Interviewer: What chemical problem does this site pose?

Designer: The target is a nitroreductase family deazaflavin-dependent oxidoreductase from Actinomycetes, and its site is mixed. Aromatic and other greasy side chains sit among small alanines, with positive and negative charges close by. A binder has to cover the greasy parts without leaving a charge stranded, and still answer the charged and polar groups.

Interviewer: Here are the sequences we start from.
Target: MTEFNDRVIAEFRARRGHVGAWGTNLVLIHHRGVRTGTARVNPAMSLRDGDGWLVVGSAKGAPRDPAWTVNLRAHPDTEIEVAIDGDIATVPVRAVELAGQEREAAFARFVEMAPAFASYQAKAPRPLPVIRFVRRGPES
Starting binder, an 85-residue minibinder: SEEYEKLKEEVKAAIEEFMQSPANEETLEKFAEKVEDIAERLGNEKESKLVRSVLKGIYLYMIESDEDDIDGKFLKEILLAILKQ

Here is the predicted structure of the unmutated complex.
């Protein structure tokens, strides 16, 4: 992980989820390596979606999905850190990859928020995956 | 408005200056600071939306640069596309 991402994570945690030009449109994704199980945390631009959160596995339009997306497919029950009700919380979630019209509608919302997503999609030889994090109850 | 056009010209000049620099984390952070300074000096109105879109583009690119791979040419293309809107 880069020094920039370390600073973003630290600022997220210190400022109750507020980071620069993103405001609160950021989550910290906890994920584990497919083979190694190594725990990692990545910041990602996000949108709130009802009781859940959306993220896009864009990897700057690279031909392959980012590692955290691949890891979430392998280990979909995880946690995210989010800004909620004026503070941050670590929320147990299940990662669900969107498909079809649902994916298309969600991706369009990201393009409205940050036009760079359109440039990433134009570069990528693949549809950029959109993942919804759905809350898990502690005793579900 | 004349202030919005001045803002666009100053941001474009900052992009062009960045395009002459090596593309790395240090130069990207300096570039982001320059764009923020322009926004502070010229105002905080609807025209700040352009500046925020440029900043979001820079920072999104940076958080997705996981290991080593800053493609300065592609980033500059993204930023110029934002300005042409």
């Amino acid at each position: 992980m880069t020094e920039f991402n370390d600073r973003v994570i630290a600022e997220f945690r210190a400022r109750r989820g507020h980071v620069g030009a993103w405001g609160t449109n950021l989550v910290l994704i906890h994920h584990r390596g497919v083979r190694t199980g190594t725990a990692r945390v990545n910041p990602a631009m996000s949108l709130r979606d009802g009781d859940g959160w959306l993220v896009v596995g864009s990897a700057k339009g690279a031909p392959r999905d980012p590692a955290w997306t691949v890891n979430l497919r392998a280990h979909p029950d995880t946690e995210i850190e989010v800004a909620i009700d004026g503070d941050i919380a670590t929320v147990p979630v299940r990662a669900v990859e969107l498909a079809g019209q649902e994916r298309e509608a969600a991706f369009a919302r990201f393009v409205e928020m940050a036009p760079a997503f359109a440039s990433y999609q134009a570069k990528a030889p693949r549809p950029l995956p959109v993942i919804r994090f759905v809350r898990r109850g502690p005793e579900s | 408005s004349e202030e919005y056009e001045k803002l666009k010209e100053e941001v474009k000049a900052a992009i062009e200056e960045f395009m002459q620099s090596p593309a790395n984390e240090e130069t990207l952070e300096k570039f982001a600071e320059k764009v923020e300074d322009i926004a502070e000096r010229l105002g905080n109105e609807k025209e700040s939306k352009l500046v925020r879109s440029v900043l979001k583009g820079i920072y999104l690119y940076m958080i997705e640069s996981d290991e080593d791979d800053i493609d300065g040419k592609f980033l500059k293309e993204i930023l110029l596309a934002i300005l042409k809107q």

Designer: On the target, F4, W22, M45, F117 and Y120 supply much of the greasy surface, A21, A114 and A116 are the small residues, and R7, K60 and K123 carry positive charge. The binder covers them mostly with helix 3, helped by helices 2 and 4. Both the structures and the verdicts here are computed, not measured, so every statement about binding is a forecast.

Interviewer: The first candidate makes one change in binder helix 3, S to Y at position 53. Is it a stronger binder than the starting design?

Designer: Yes, stronger, by prediction. S53 has no steady contact with the target. Y53 hydrogen-bonds to the backbone of target E112 and packs against M113 and P115. Probably the larger aromatic ring, with its polar hydroxyl, suits this edge that is part greasy and part polar. Y53 is carried forward into the incumbent.

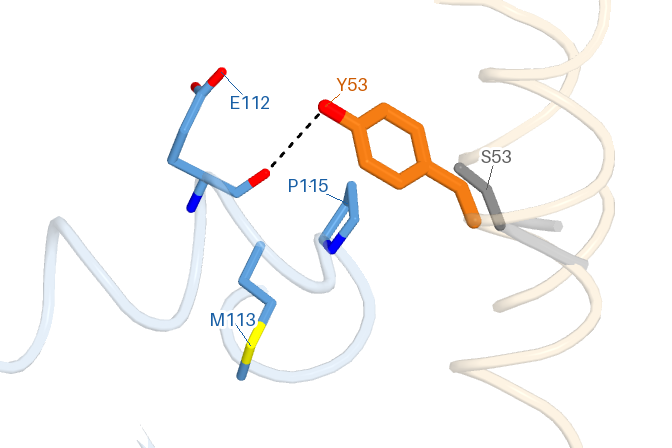
Binder S to Y at position 53, old side chain gray and new one orange, with target residues E112, M113 and P115 in blue. These views use one predicted model apiece and draw its polar contacts as dashes; a bond that most other predictions lack is treated as absent in the text.

Interviewer: Next come two changes in helix 3, K to L at position 56 and G to A at position 57. Does this candidate bind the target worse?

Designer: No, better, according to the model. K56 rests on target A114 alone, while L56 reaches A21, W22 and A114. Residue 57 only grazes A116 before and after. A greasy side chain plausibly suits those neighbors better than a charged one, but the changes come together, so neither earns sole credit. Both are kept.

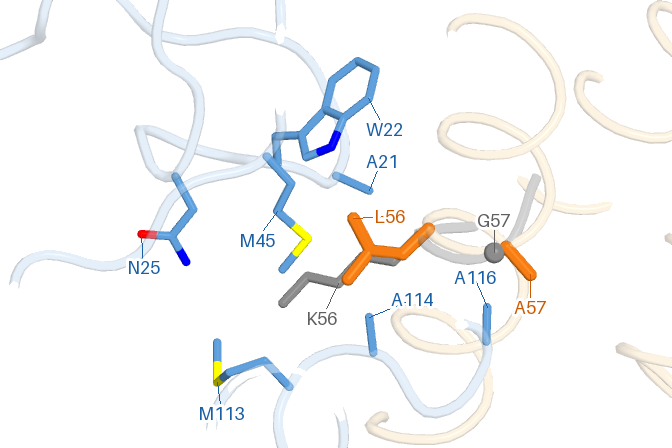
Binder K to L at position 56 and G to A at position 57, near target residues A21, W22, A114 and A116.

Interviewer: Now I to M at position 63 in helix 3, with G to P at position 72 in helix 4. How does binding shift, if at all?

Designer: It shifts upward in the predictions. I63 packs against target F4, N5, W22 and P43. M63 keeps F4, W22 and P43, adds A44, and retains the backbone hydrogen bond to N5. Residue 72 has no steady target contact either way. Methionine's flexible, greasy chain may fit this pocket well, but proline's stiffening of the binder could also matter, and nothing separates the two. The incumbent takes both.

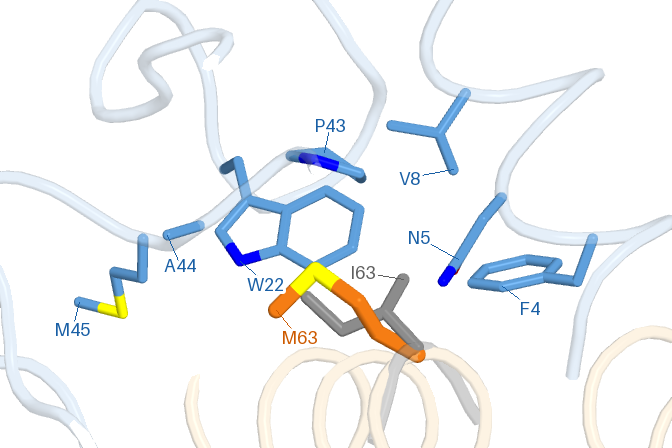
Binder I to M at position 63, near target residues F4, N5, W22, P43 and A44.

Interviewer: The next change is R to K at position 52, in helix 3. Is that a stronger binder than the incumbent?

Designer: No, equivalent, as far as the model can tell. Both side chains only skim target A21 and M113. The positive charge is preserved and so are the slight contacts, which probably explains the tie. The incumbent keeps R52.

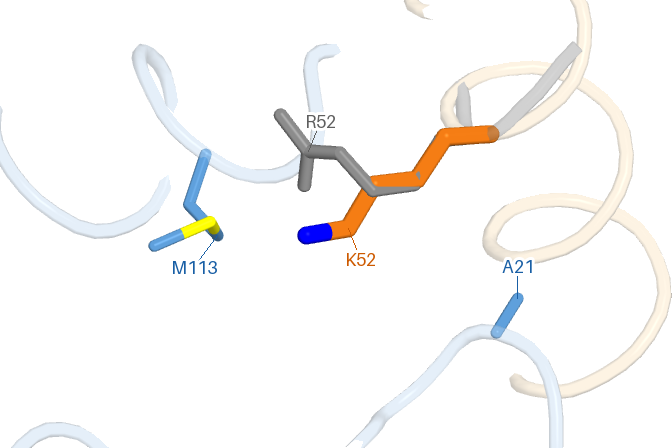
Binder R to K at position 52, near target residues A21 and M113.

Interviewer: And D to N at position 66, in the loop after helix 3? Does it bind worse?

Designer: No, about equally well, by prediction. D66 lies at the fringe, lightly touching target M1, and N66 does the same. The change removes a negative charge, but that charge has no target partner here, so little seems to depend on it. D66 stays.

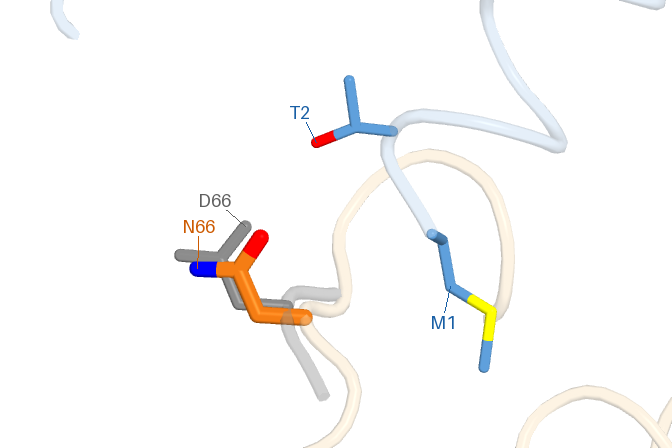
Binder D to N at position 66, near target residues M1 and T2.

Interviewer: Another pair: V to A at position 35 in helix 2, and I to V at position 78 in helix 4. How does binding shift?

Designer: It shifts downward, and by a large margin, in the predictions. I78 packs against target A116, S119 and Y120, and the shorter V78 loses Y120. Residue 35 has no steady target contact in either form. Both changes trim greasy bulk, which may be the trouble, but the drop can't be assigned to one of them. The incumbent is unchanged.

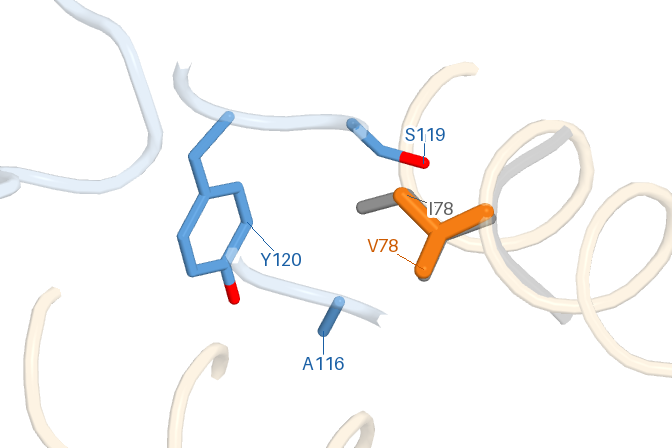
Binder I to V at position 78, near target residues A116, S119 and Y120.

Interviewer: What about L to H at position 60, in the middle of helix 3? Is it stronger than the incumbent?

Designer: No, equivalent, on the model's reckoning. L60 packs against target M45 and F117. H60 keeps both, and adds packing and a hydrogen bond to Y120. Meanwhile L55 loses A21 and L56 loses A114. Gains and losses may simply cancel. L60 remains.

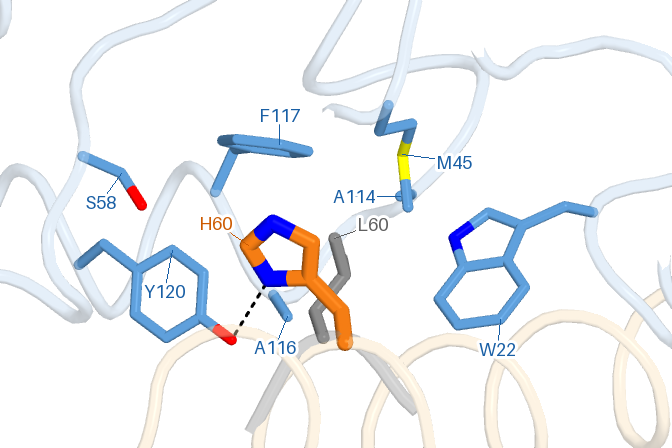
Binder L to H at position 60, near target residues M45, F117 and Y120.

Interviewer: Then S to M at position 65, in the loop. Does this one bind worse?

Designer: Yes, worse, by prediction. S65 shares a backbone-to-backbone hydrogen bond with target M1 and also hydrogen-bonds to K60. M65 has neither and only brushes K60. A greasy side chain can't replace serine's polar group beside a lysine, which likely contributes. S65 stays.

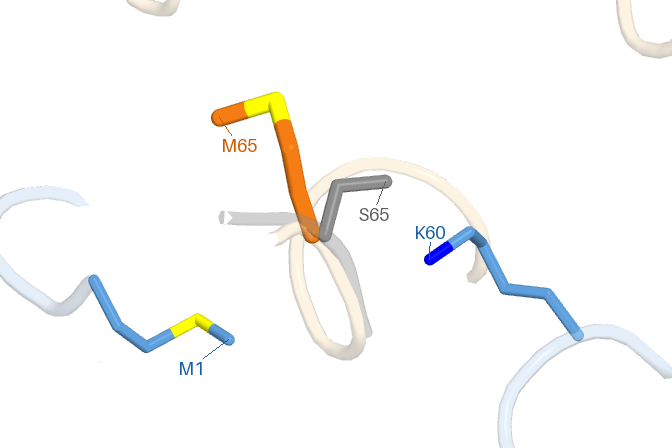
Binder S to M at position 65, near target residues M1 and K60.

Interviewer: Two aromatic changes now, L to W at position 60 in helix 3 and F to Y at position 74 in helix 4. How does binding shift?

Designer: It shifts downward, the model says, even though contacts are added. W60 keeps target M45 and F117 and gains A44, Y120 and a hydrogen bond to S58. Y74 gives up Y120, keeps K123, and picks up K60, including a hydrogen bond to its backbone. The contacts don't explain the loss, and the pair can't be split. The incumbent holds.

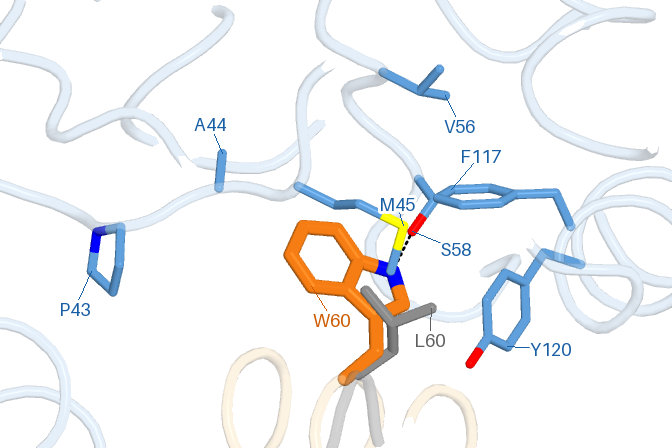
Binder L to W at position 60, near target residues A44, M45, S58, F117 and Y120.

Interviewer: Next, L to Q at position 28, in helix 2. A stronger binder?

Designer: No, weaker, by prediction. Neither L28 nor Q28 has a steady contact with the target, so the interface offers no direct reason. Swapping a greasy side chain for a polar one might disturb the binder itself, but that is only a guess. L28 stays.

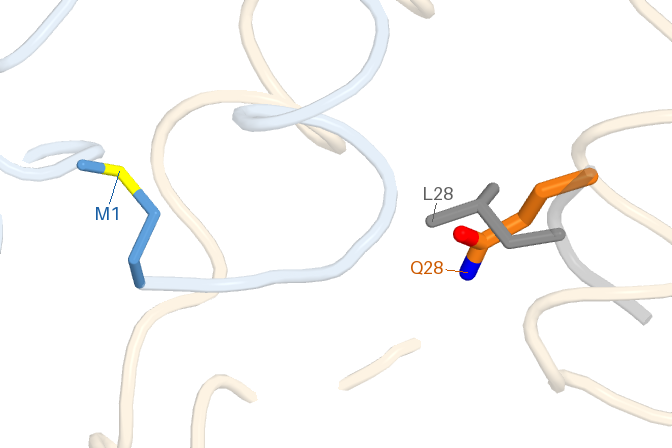
Binder L to Q at position 28, with target residue M1 shown nearby.

Interviewer: The same position again, L to Y at 28, now with M to I at position 62 in helix 3. Does it bind worse?

Designer: Yes, worse, in the predictions. Residue 28 still has no steady target contact, and I62 packs against target F4 just as M62 does. Around them, Y59 moves off G20 and A21 and onto F4. None of this clearly accounts for the result, and neither change can be singled out. The incumbent stands.

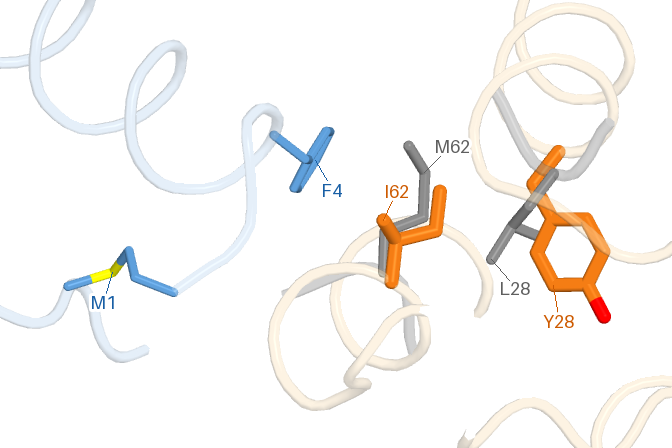
Binder L to Y at position 28 and M to I at position 62, near target residues M1 and F4.

Interviewer: Now L to E at position 56 in helix 3, with F to I at position 74 in helix 4. How does binding shift?

Designer: It shifts downward, a large drop by prediction. E56 keeps target A114 but loses A21 and W22, whereas I74 still packs against Y120 and K123. Elsewhere, D69 loses its salt bridge with K60. A negative charge among greasy neighbors is a likely liability, though the change at 74 may share the blame. L56 and F74 remain.

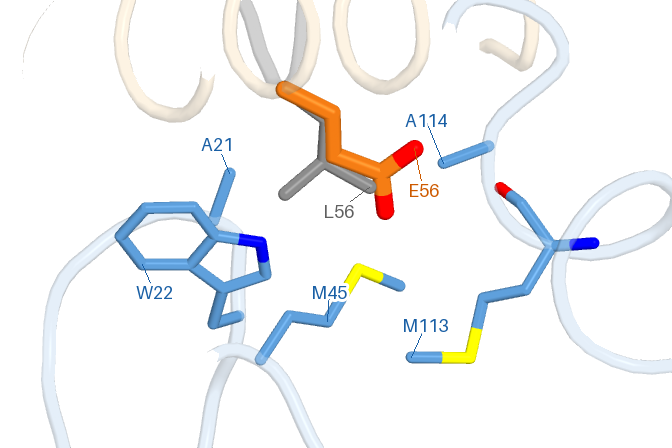
Binder L to E at position 56, near target residues A21, W22 and A114.

Interviewer: Two more in helix 3: L to M at position 56 and E to R at position 64. Stronger than the incumbent?

Designer: No, weaker, the model predicts. M56 keeps target W22 and A114 but loses A21. E64 hydrogen-bonds to the backbone of A59 and packs against A59 and K60; R64 drops all that, turns to T2 and N5, and sits near K60 with the same charge. That repulsion may hurt, but this pair alone doesn't say which change matters. Neither is kept.

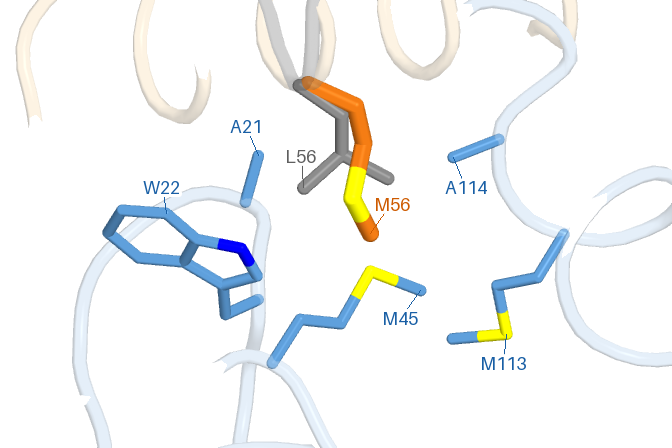
Binder L to M at position 56, near target residues A21, W22 and A114.

Interviewer: Then L to M at position 28 in helix 2, with M to F at position 62 in helix 3. Does it bind worse?

Designer: Yes, worse, by prediction. Residue 28 again has no steady target contact. F62 keeps target F4 and adds M1, yet the salt bridge between binder E29 and target R7 disappears, as does E64's hydrogen bond to the backbone of A59. Losing those polar links may outweigh the extra packing. The incumbent stays put.

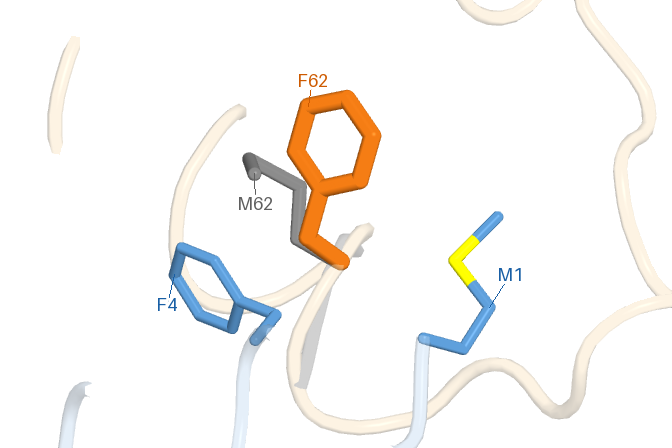
Binder M to F at position 62, near target residues M1 and F4.

Interviewer: Next, E to Y at position 25 in helix 2 and S to V at position 65 in the loop. How does binding shift?

Designer: It shifts downward in the model. E25 packs against target M1 but lies near E3, a like charge. Y25 removes that clash and packs against T2 and F4. V65 packs against K60 but loses S65's hydrogen bonds to M1 and K60, and D69 loses its own links to K60. Fewer polar partners for that lysine may be the cost, with the blame still shared. Both changes are dropped.

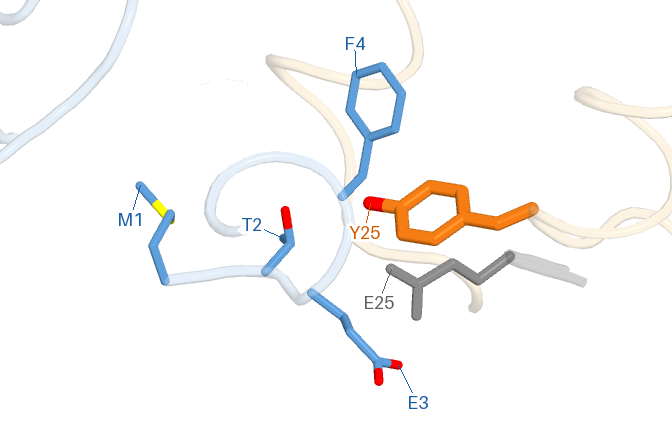
Binder E to Y at position 25, near target residues M1, T2, E3 and F4.

Interviewer: And E to R at position 64 by itself. Is it a stronger binder?

Designer: No, weaker, by prediction. R64 again trades A59 and K60 for T2 and a backbone hydrogen bond to N5. An acid near target K60 is plausibly better than a second positive charge. This change is enough to lower predicted binding alone, so the earlier pair leaves the effect of M56 unknown. E64 stays.

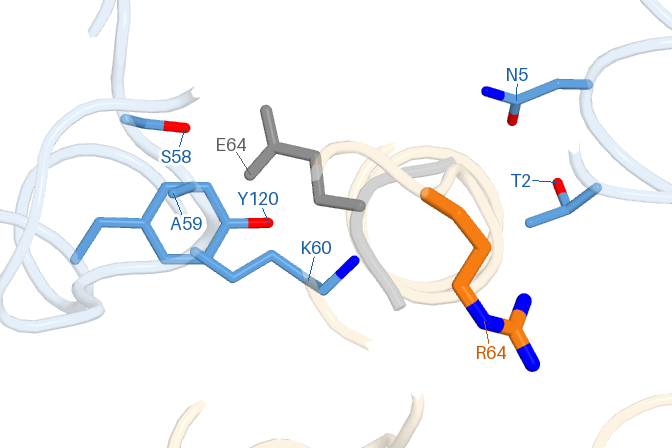
Binder E to R at position 64, near target residues T2, N5, A59 and K60.

Interviewer: So which design comes out on top?

Designer: The one carrying Y53, L56, A57, M63 and P72. It is predicted to bind far better than the starting design, and its modelled interface is a confident one.
Best design: SEEYEKLKEEVKAAIEEFMQSPANEETLEKFAEKVEDIAERLGNEKESKLVRYVLLAIYLYMMESDEDDIDPKFLKEILLAILKQ

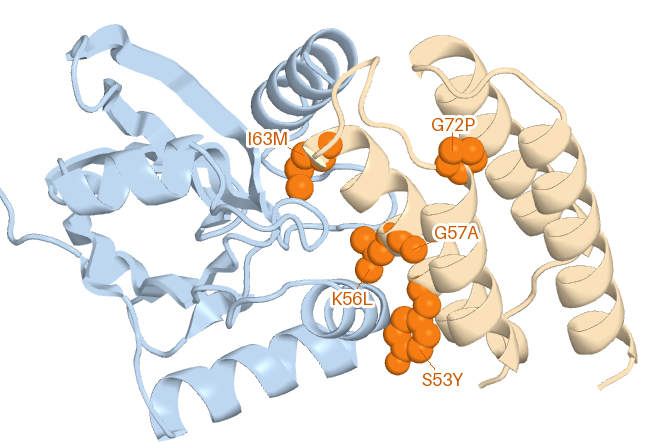
The whole complex, target pale blue and binder pale orange, with the side chains that differ from the starting design as orange spheres.

Interviewer: What does this target want from a binder?

Designer: The predictions favor helix 3 as the main contact surface. At position 53 they favor tyrosine, the clearest single gain, for the edge formed by E112, M113 and P115. At 56 they favor a greasy side chain against A21, W22 and A114: leucine arrives in a winning pair, and glutamate appears in a badly losing one. Methionine at 63 suits F4, W22, P43 and A44, though it comes with P72.

Around K60, they favor polar or acidic partners. E64 should not become arginine, and S65 should not become methionine; valine there also loses, but in a pair. Position 60 accepts leucine or histidine equally, while tryptophan loses alongside another change.

Interviewer: And what should a designer avoid?

Designer: Adding bulk or contacts for their own sake, since several candidates gain contacts and still fall. Shortening I78 is risky, though it was tested only together with V35. L28 is best left alone: glutamine loses by itself, and tyrosine and methionine lose in pairs, for reasons the contacts don't show. Positions 52 and 66, at the fringe, tolerate the mild changes tried, so they promise little.